A nanobody against the acetolactate synthase regulatory subunit

The target is the acetolactate synthase regulatory subunit from Sphingomonas.

Target sequence: MTARLDVDFTPAEGAMLRILGLIERRGYRIRELILAERPAHTSSLSILIEAHDAGRQPDTVARQLGNLFDVSSVTLSPSQQSACP

Starting nanobody, numbered sequentially rather than by an antibody scheme: QVQLVESGGGLVQAGGSLRLSCTASGYSFSRLIMAWYRQAPGKERELVAAISKGGVTVYADSVKGRFTISRDNTKNTVSLQMDSLKPEDTAVYYCNALYFSPESDDSEDFWGQGTQVTVSS

Modelled complex:
Amino acid sequence: MTARLDVDFTPAEGAMLRILGLIERRGYRIRELILAERPAHTSSLSILIEAHDAGRQPDTVARQLGNLFDVSSVTLSPSQQSACP
Amino acid sequence: QVQLVESGGGLVQAGGSLRLSCTASGYSFSRLIMAWYRQAPGKERELVAAISKGGVTVYADSVKGRFTISRDNTKNTVSLQMDSLKPEDTAVYYCNALYFSPESDDSEDFWGQGTQVTVSS
């Protein structure tokens, strides 16, 4: 199972590590990571994640990411079995 | 322990709008992460939108820009405004609450019974 999380956040010290750490603590493997820094002290992080276990749903971690202080929005692209053609 | 009651479903034309509402009881609403999920026939239930205790929103990419989630902690309600509806939005929509226990690091989901949304072409 793979899914994509697009996270907008304020790039304070440690913010990116808090985002990635939560994802890894929830048991996801990070397959792809794209950071885009934007003017006015905003950033976006596009993260392709993969779960080892069938019972791990990315919707829970997406909701938990919204509770992080630095995060202003999360977009979840639901998992597909296959990657891009 | 948490009871969730949805309302606002129905039949609507493509391009139309609908507003779902969910009232929570039996627990402190302000401590819950609220969400809407949907399940179309033959598909898995999927997250549509969520809103954190502090008001930060999470959206599925398929609905971003068309749907708006909001919460009213004084009325213990969460709402989903659905605009620019498409036939592929047809599904049973479920209200969800996530309780998170920081002491045990446990989380628990609570589900409503669902409300049908049908978008005709």

All structures here are computed, and every effect on binding is a prediction drawn from them, not a measurement.

The first design changes the binder's I to F at position 33 in CDR1 and S to T at position 107 in CDR3. Predicted binding is greatly reduced. I33 packs against the target's helical R63 and N67, while S107 only grazes target Q64. The variant has no reliable placement; the larger ring may crowd the helix, though the two effects cannot be separated.

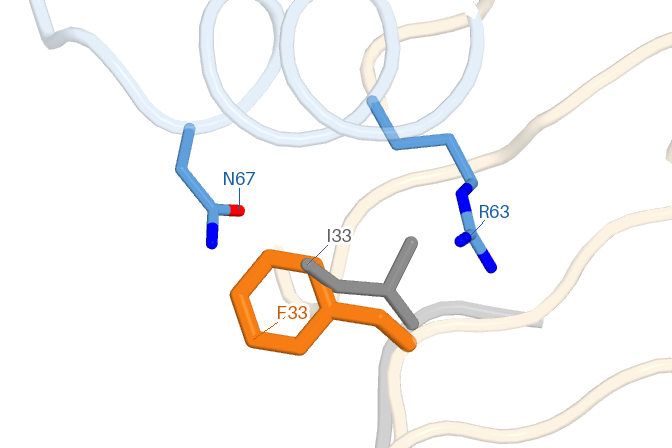
I to F at 33, overlaid on the earlier pose near target R63 and N67, with the old side chain gray, the new one orange and target residues blue. These views use one predicted model apiece and draw its polar contacts as dashes; the description keeps to bonds found in a majority of the models.

Next come A to V at position 35 in CDR1 and V to E at position 58 in CDR2. The pair is computed to be strongly unfavorable. A35 lies at the fringe of target R63, and V58 rests on target A62 and V74. No dependable pose emerges, plausibly because a charge is costly to bury on that nonpolar patch.

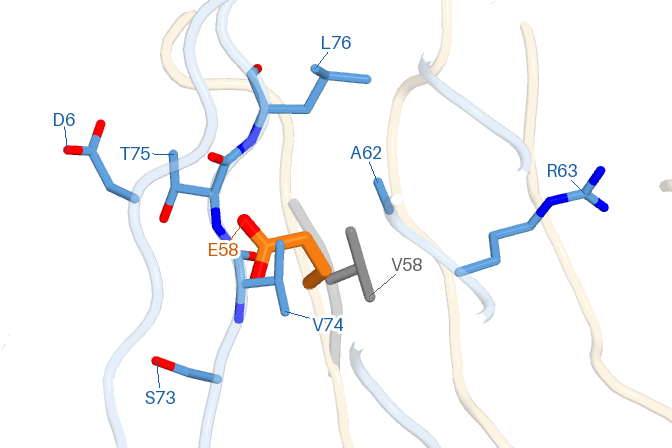
V to E at 58, overlaid on the earlier pose near target A62, R63 and V74.

With S to T at position 52 in CDR2 and L to F at position 98 in CDR3, predicted binding is essentially unchanged. The binder, however, docks differently. S52 skims target G66 and N67 and L98 leans on R63, whereas T52 meets target I30 and F98 meets L17, R18 and G21. The new placement brings no advantage, so the starting sequence remains the working design.

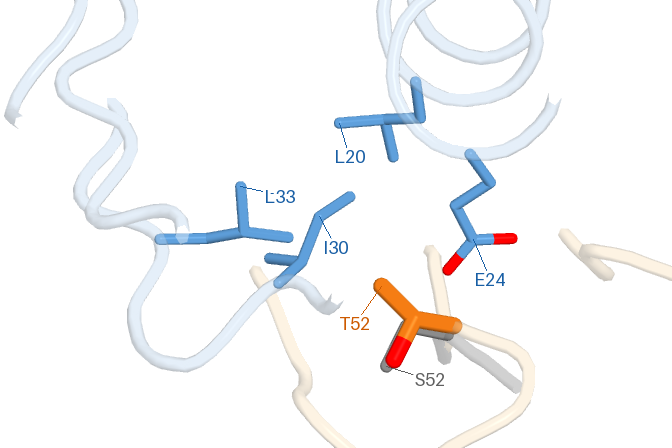
S to T at 52, with the old binder overlaid on the new pose near target L20, E24, I30 and L33.

Changing S to N at position 52 and S to F at position 107 is predicted to be severely damaging. Both serines touch the target helix only lightly, and the variant finds no settled pose. Such faint contacts do little to explain the loss.

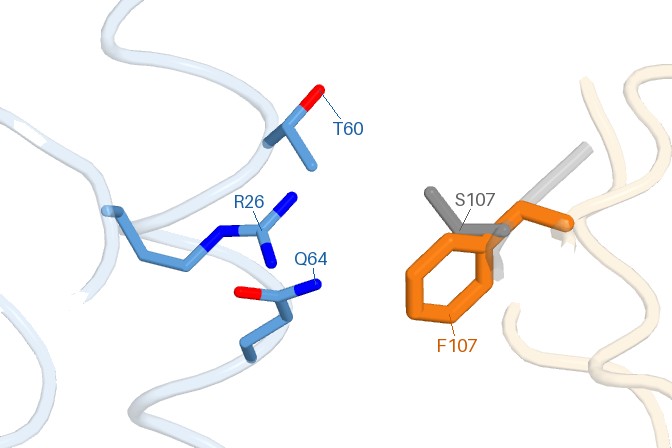
S to F at 107, overlaid on the earlier pose near target R26, T60 and Q64.

Another design combines A to E at position 50 in CDR2 with D to I at position 105 in CDR3. Predicted affinity decreases sharply, and the placement becomes uncertain. D105 has no consistent target contact, but A50 sits against target R63. An acid might seem a natural partner for arginine, yet there may be room here for little more than a methyl group.

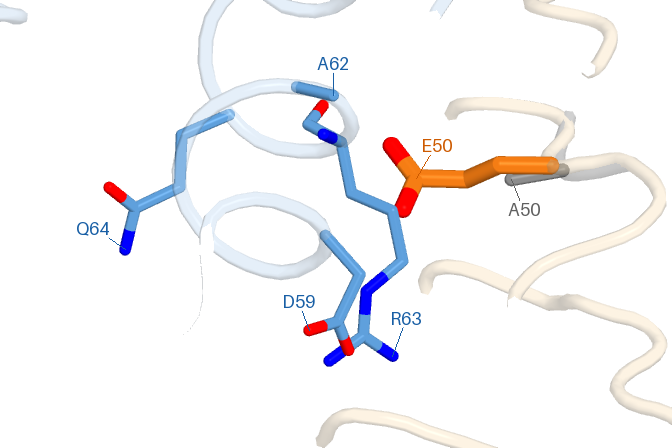
A to E at 50, overlaid on the earlier pose near target D59, A62, R63 and Q64.

S to T at position 52 returns, now with S to L at position 107. The combination is predicted to be tolerated, with no gain, and is not kept. T52 again leaves the edge of the helix for target I30, and L107 brushes R25 in place of Q64. Both designs carrying T52 change pose, which suggests that this mutation drives the move.

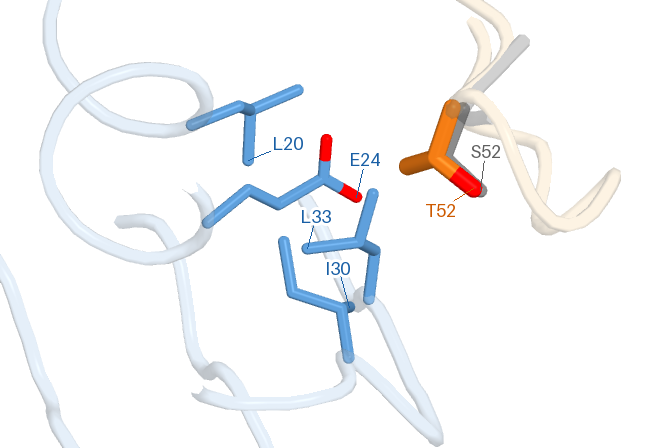
S to T at 52, with the old binder overlaid on the new pose beside target L20, E24, I30 and L33.

A design with A to I at position 50 and Y to N at position 59, both in CDR2, underperforms in silico. Binder Y59 forms backbone hydrogen bonds with the target strand at V74 and L76, and A50 abuts R63. The variant cannot be placed with confidence. Isoleucine may crowd the arginine, or losing the ring may weaken support for the paired backbone.

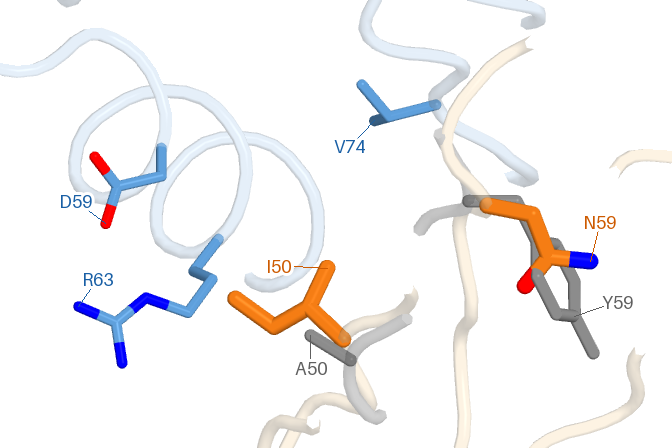
A to I at 50 and Y to N at 59, overlaid on the earlier pose near target D59, R63 and V74.

Two CDR2 mutations, S to L at position 52 and V to A at position 56, are computed to be highly unfavorable. V56 nestles against target G66, V71 and S72, between helix and strand. Alanine would fill less of that space, while leucine adds bulk beside G66 and N67. Either could account for the lack of a clear pose.

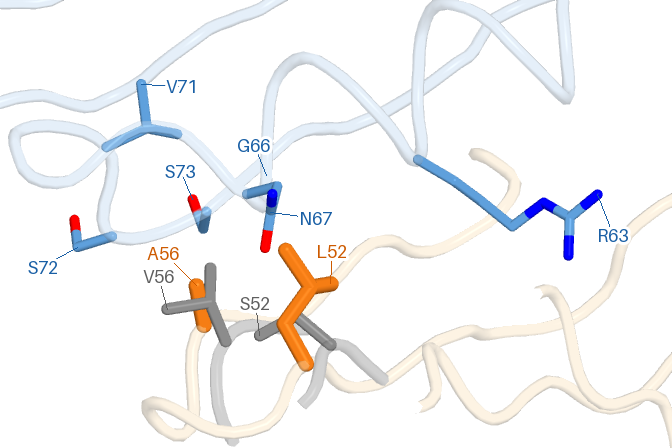
V to A at 56 and S to L at 52, with target R63, G66, N67, V71, S72 and S73.

When I becomes E at position 33 and V becomes F at position 56, predicted affinity decreases steeply. The packing of I33 on the helix and of V56 at target G66, V71 and S72 gives way to no credible arrangement. Phenylalanine may be too large for the latter site, and glutamate may fit the former poorly.

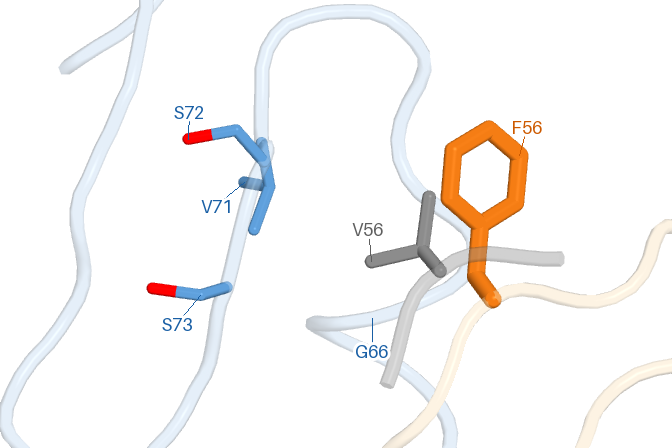
V to F at 56, with target G66, V71, S72 and S73.

Predicted binding is reduced by Y to F at position 59 together with S to D at position 107. F59 keeps the backbone bonds to target V74 and L76, and D107 turns a faint contact with target Q64 into a hydrogen bond. These contacts do not explain the decline, and they show that an extra hydrogen bond need not mean a better design.

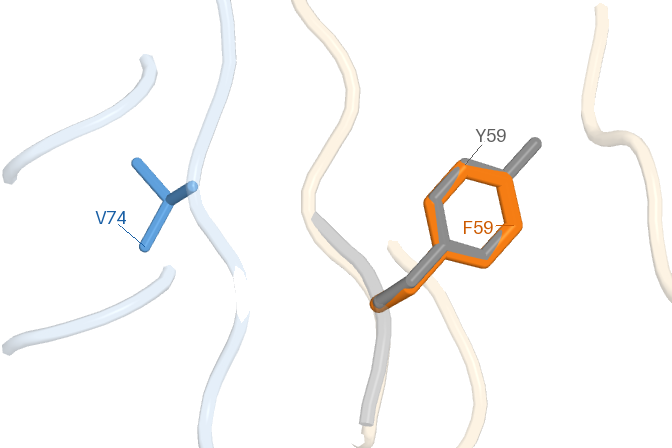
Y to F at 59, with target V74.

In CDR3, N to E at position 96 and S to W at position 107 leave predicted binding about unchanged. The binder shifts pose: where N96 hydrogen-bonds to target R63, E96 lies on L17, and W107 spreads over target G21, L22 and R25. The new packing may only offset what is lost, and the starting sequence stays in place.

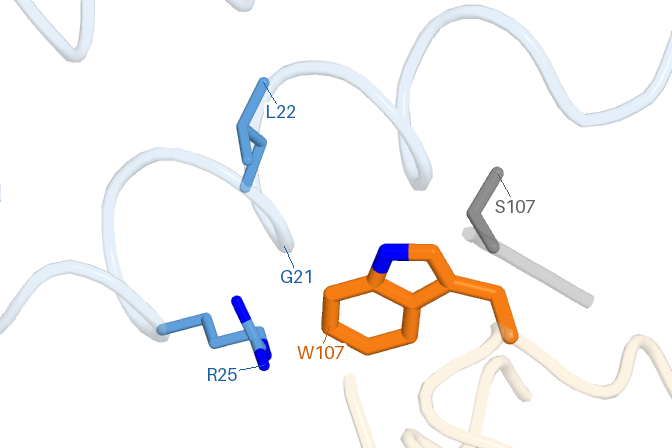
S to W at 107, with the old binder overlaid on the new pose near target G21, L22 and R25.

The next design carries M to L at position 34 in CDR1 and V to T at position 56. Predicted affinity increases greatly. Neither residue at 34 makes steady target contact. T56 preserves valine's packing on target G66, V71 and S72 and adds a hydrogen bond to the backbone of V71. Threonine has nearly valine's shape, so it can supply a hydroxyl without disturbing the fit. This is the likelier source of the gain, although L34 could help indirectly. Both mutations enter the working design.

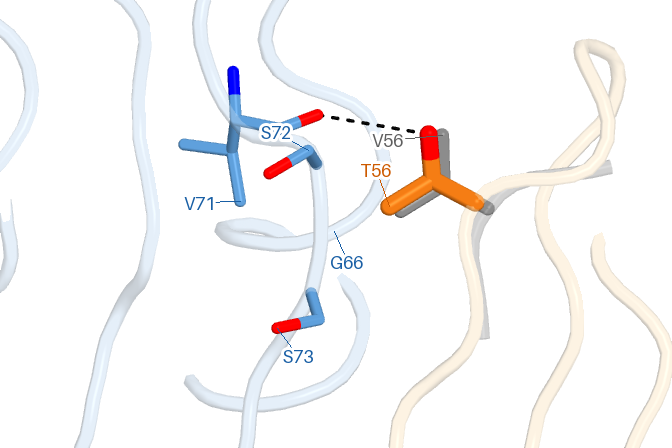
V to T at 56, with target G66, V71, S72 and S73.

On that background, I to D at position 33 and L to D at position 98 are predicted to be advantageous. I33, which by now packs only on target N67, gives way to an aspartate that hydrogen-bonds to N67 and, through its own backbone, to R63. D98 barely reaches R63, which L98 packed against. Binder S52 gains a hydrogen bond to the backbone of target G66, and binder K53 gains one to N67. In exchange, binder Y37 stops packing on R63 and binder D109 loses its salt bridge to it. A short polar residue at 33 may let these loops settle against the helix, though neither mutation is tested alone. Both are carried forward.

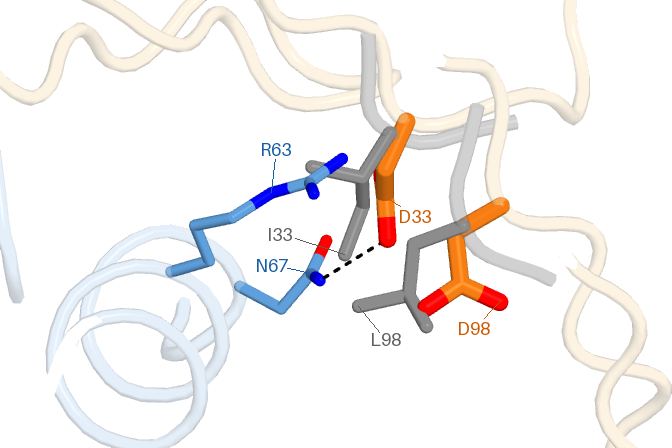
I to D at 33 and L to D at 98, with target R63 and N67.

L to R at position 34 with A to S at position 50 underperforms the working design by a wide margin in silico. Locally little changes: residue 34 grazes target R63 and residue 50 packs on it, before and after. Binder F100 gains contact with R63, and binder P102 with target R26 and L68, but the bonds from D33 to R63 and from S52 to G66 disappear. Position 34 usually faces a nanobody's core, so arginine may distort the loops.

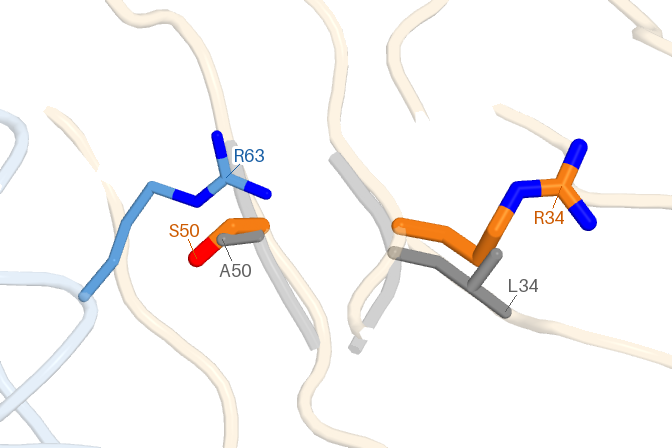
A to S at 50 and L to R at 34, with target R63.

Replacing D with Y at position 33 and T with M at position 56 is predicted to be very damaging. D33 bonds to target R63 and N67, and T56 to the backbone of V71. The variant has no trustworthy pose, perhaps because both replacements are larger and methionine lacks the hydroxyl.

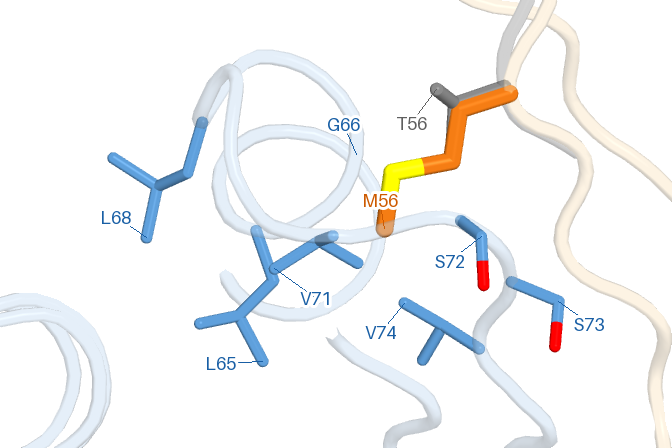
T to M at 56, overlaid on the earlier pose near target G66, V71, S72 and S73.

A to E at position 50 is tried again, with N to W at position 96. Predicted binding is drastically reduced, leaving no well-defined complex. Both original residues meet target R63, A50 by packing and N96 by a hydrogen bond. Two larger side chains probably leave the arginine too little room.

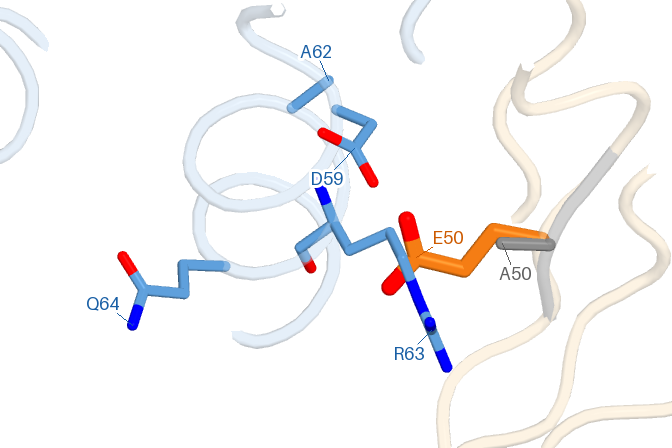
A to E at 50, overlaid on the earlier pose beside target D59, A62, R63 and Q64.

The pairing of A to H at position 50 and Y to A at position 59 is computed to be heavily unfavorable, with the pose unresolved. Histidine puts a ring where alanine meets target R63. Alanine at 59 could in principle still make the backbone bonds to target V74 and L76, but the missing ring may have helped hold that segment in shape.

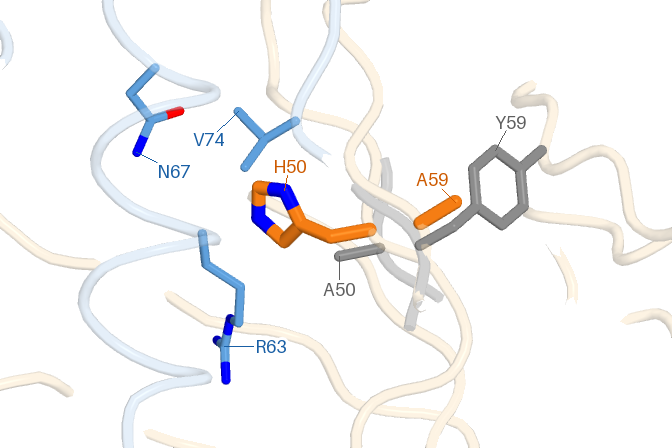
Y to A at 59 and A to H at 50, with target R63, N67 and V74.

With S to G at position 52 and T to S at position 56, predicted affinity decreases. G52 loses the hydrogen bond to the backbone of target G66 and only brushes N67. S56 bonds to that backbone instead of V71's, and packs on S72 alone. Binder T57 gains a backbone bond with target S72, but K53 loses its bond to N67. The result suggests that the hydroxyl at 52, the methyl at 56, or both, help seat the loop.

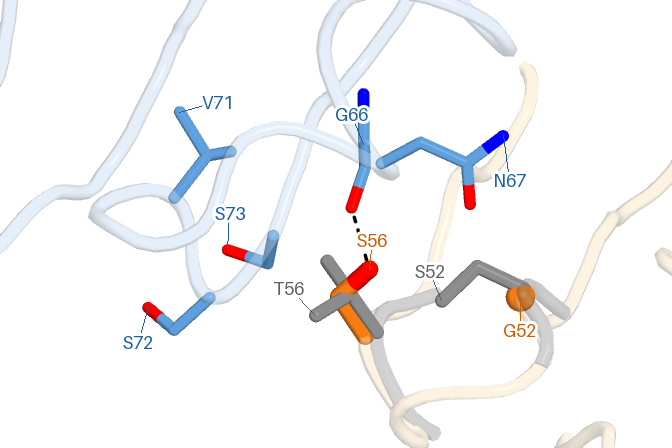
T to S at 56 and S to G at 52, with target G66, N67, V71, S72 and S73.

The best design overall carries I to D at position 33, M to L at position 34, V to T at position 56 and L to D at position 98. Its predicted binding is greatly improved over the start, and its interface is modeled with confidence.

Final sequence: QVQLVESGGGLVQAGGSLRLSCTASGYSFSRLDLAWYRQAPGKERELVAAISKGGTTVYADSVKGRFTISRDNTKNTVSLQMDSLKPEDTAVYYCNADYFSPESDDSEDFWGQGTQVTVSS

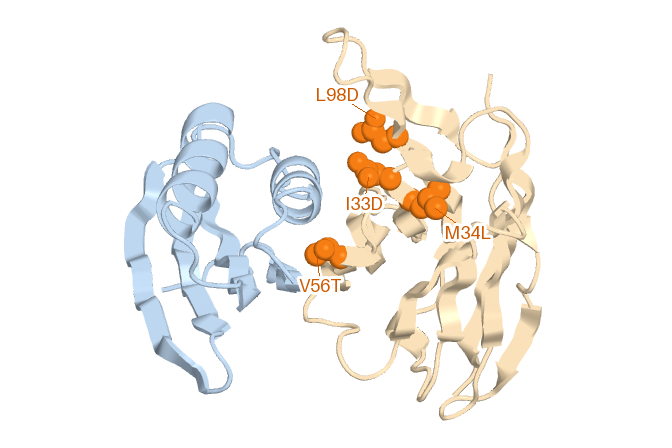
The final complex, with the target pale blue, the binder pale orange and side chains that differ from the start as orange spheres.

The predictions favor a binder that grips both the target helix from D59 to N67 and the strand from S72 to S77. Along the strand, binder T57, Y59 and D61 pair their backbones with target V74 and L76, binder K64 bonds to T75, and nonpolar V58 covers A62 and V74. Tyrosine is the preferred residue at 59, since every design replacing it fares worse. Between helix and strand, position 56 is best served by threonine, compact and branched, with a hydroxyl for the backbone of target V71.

On the helix, the models favor alanine at 50 against target R63, with binder Y37, L47 and N96 around that arginine and Y37 and L47 also meeting target D59. Aspartate at 33, serine at 52 and lysine at 53 supply hydrogen bonds to target R63, G66 and N67. L34 and D98 belong to the favored combination without a demonstrated role of their own. Because all mutations come in pairs, the cautions are inferences: avoid anything larger than alanine at 50, bulky residues at 33, 52 and 56, and a charge at 34 or 58. None of the substitutions tried at 107, nor any move to a different pose, yields a predicted gain.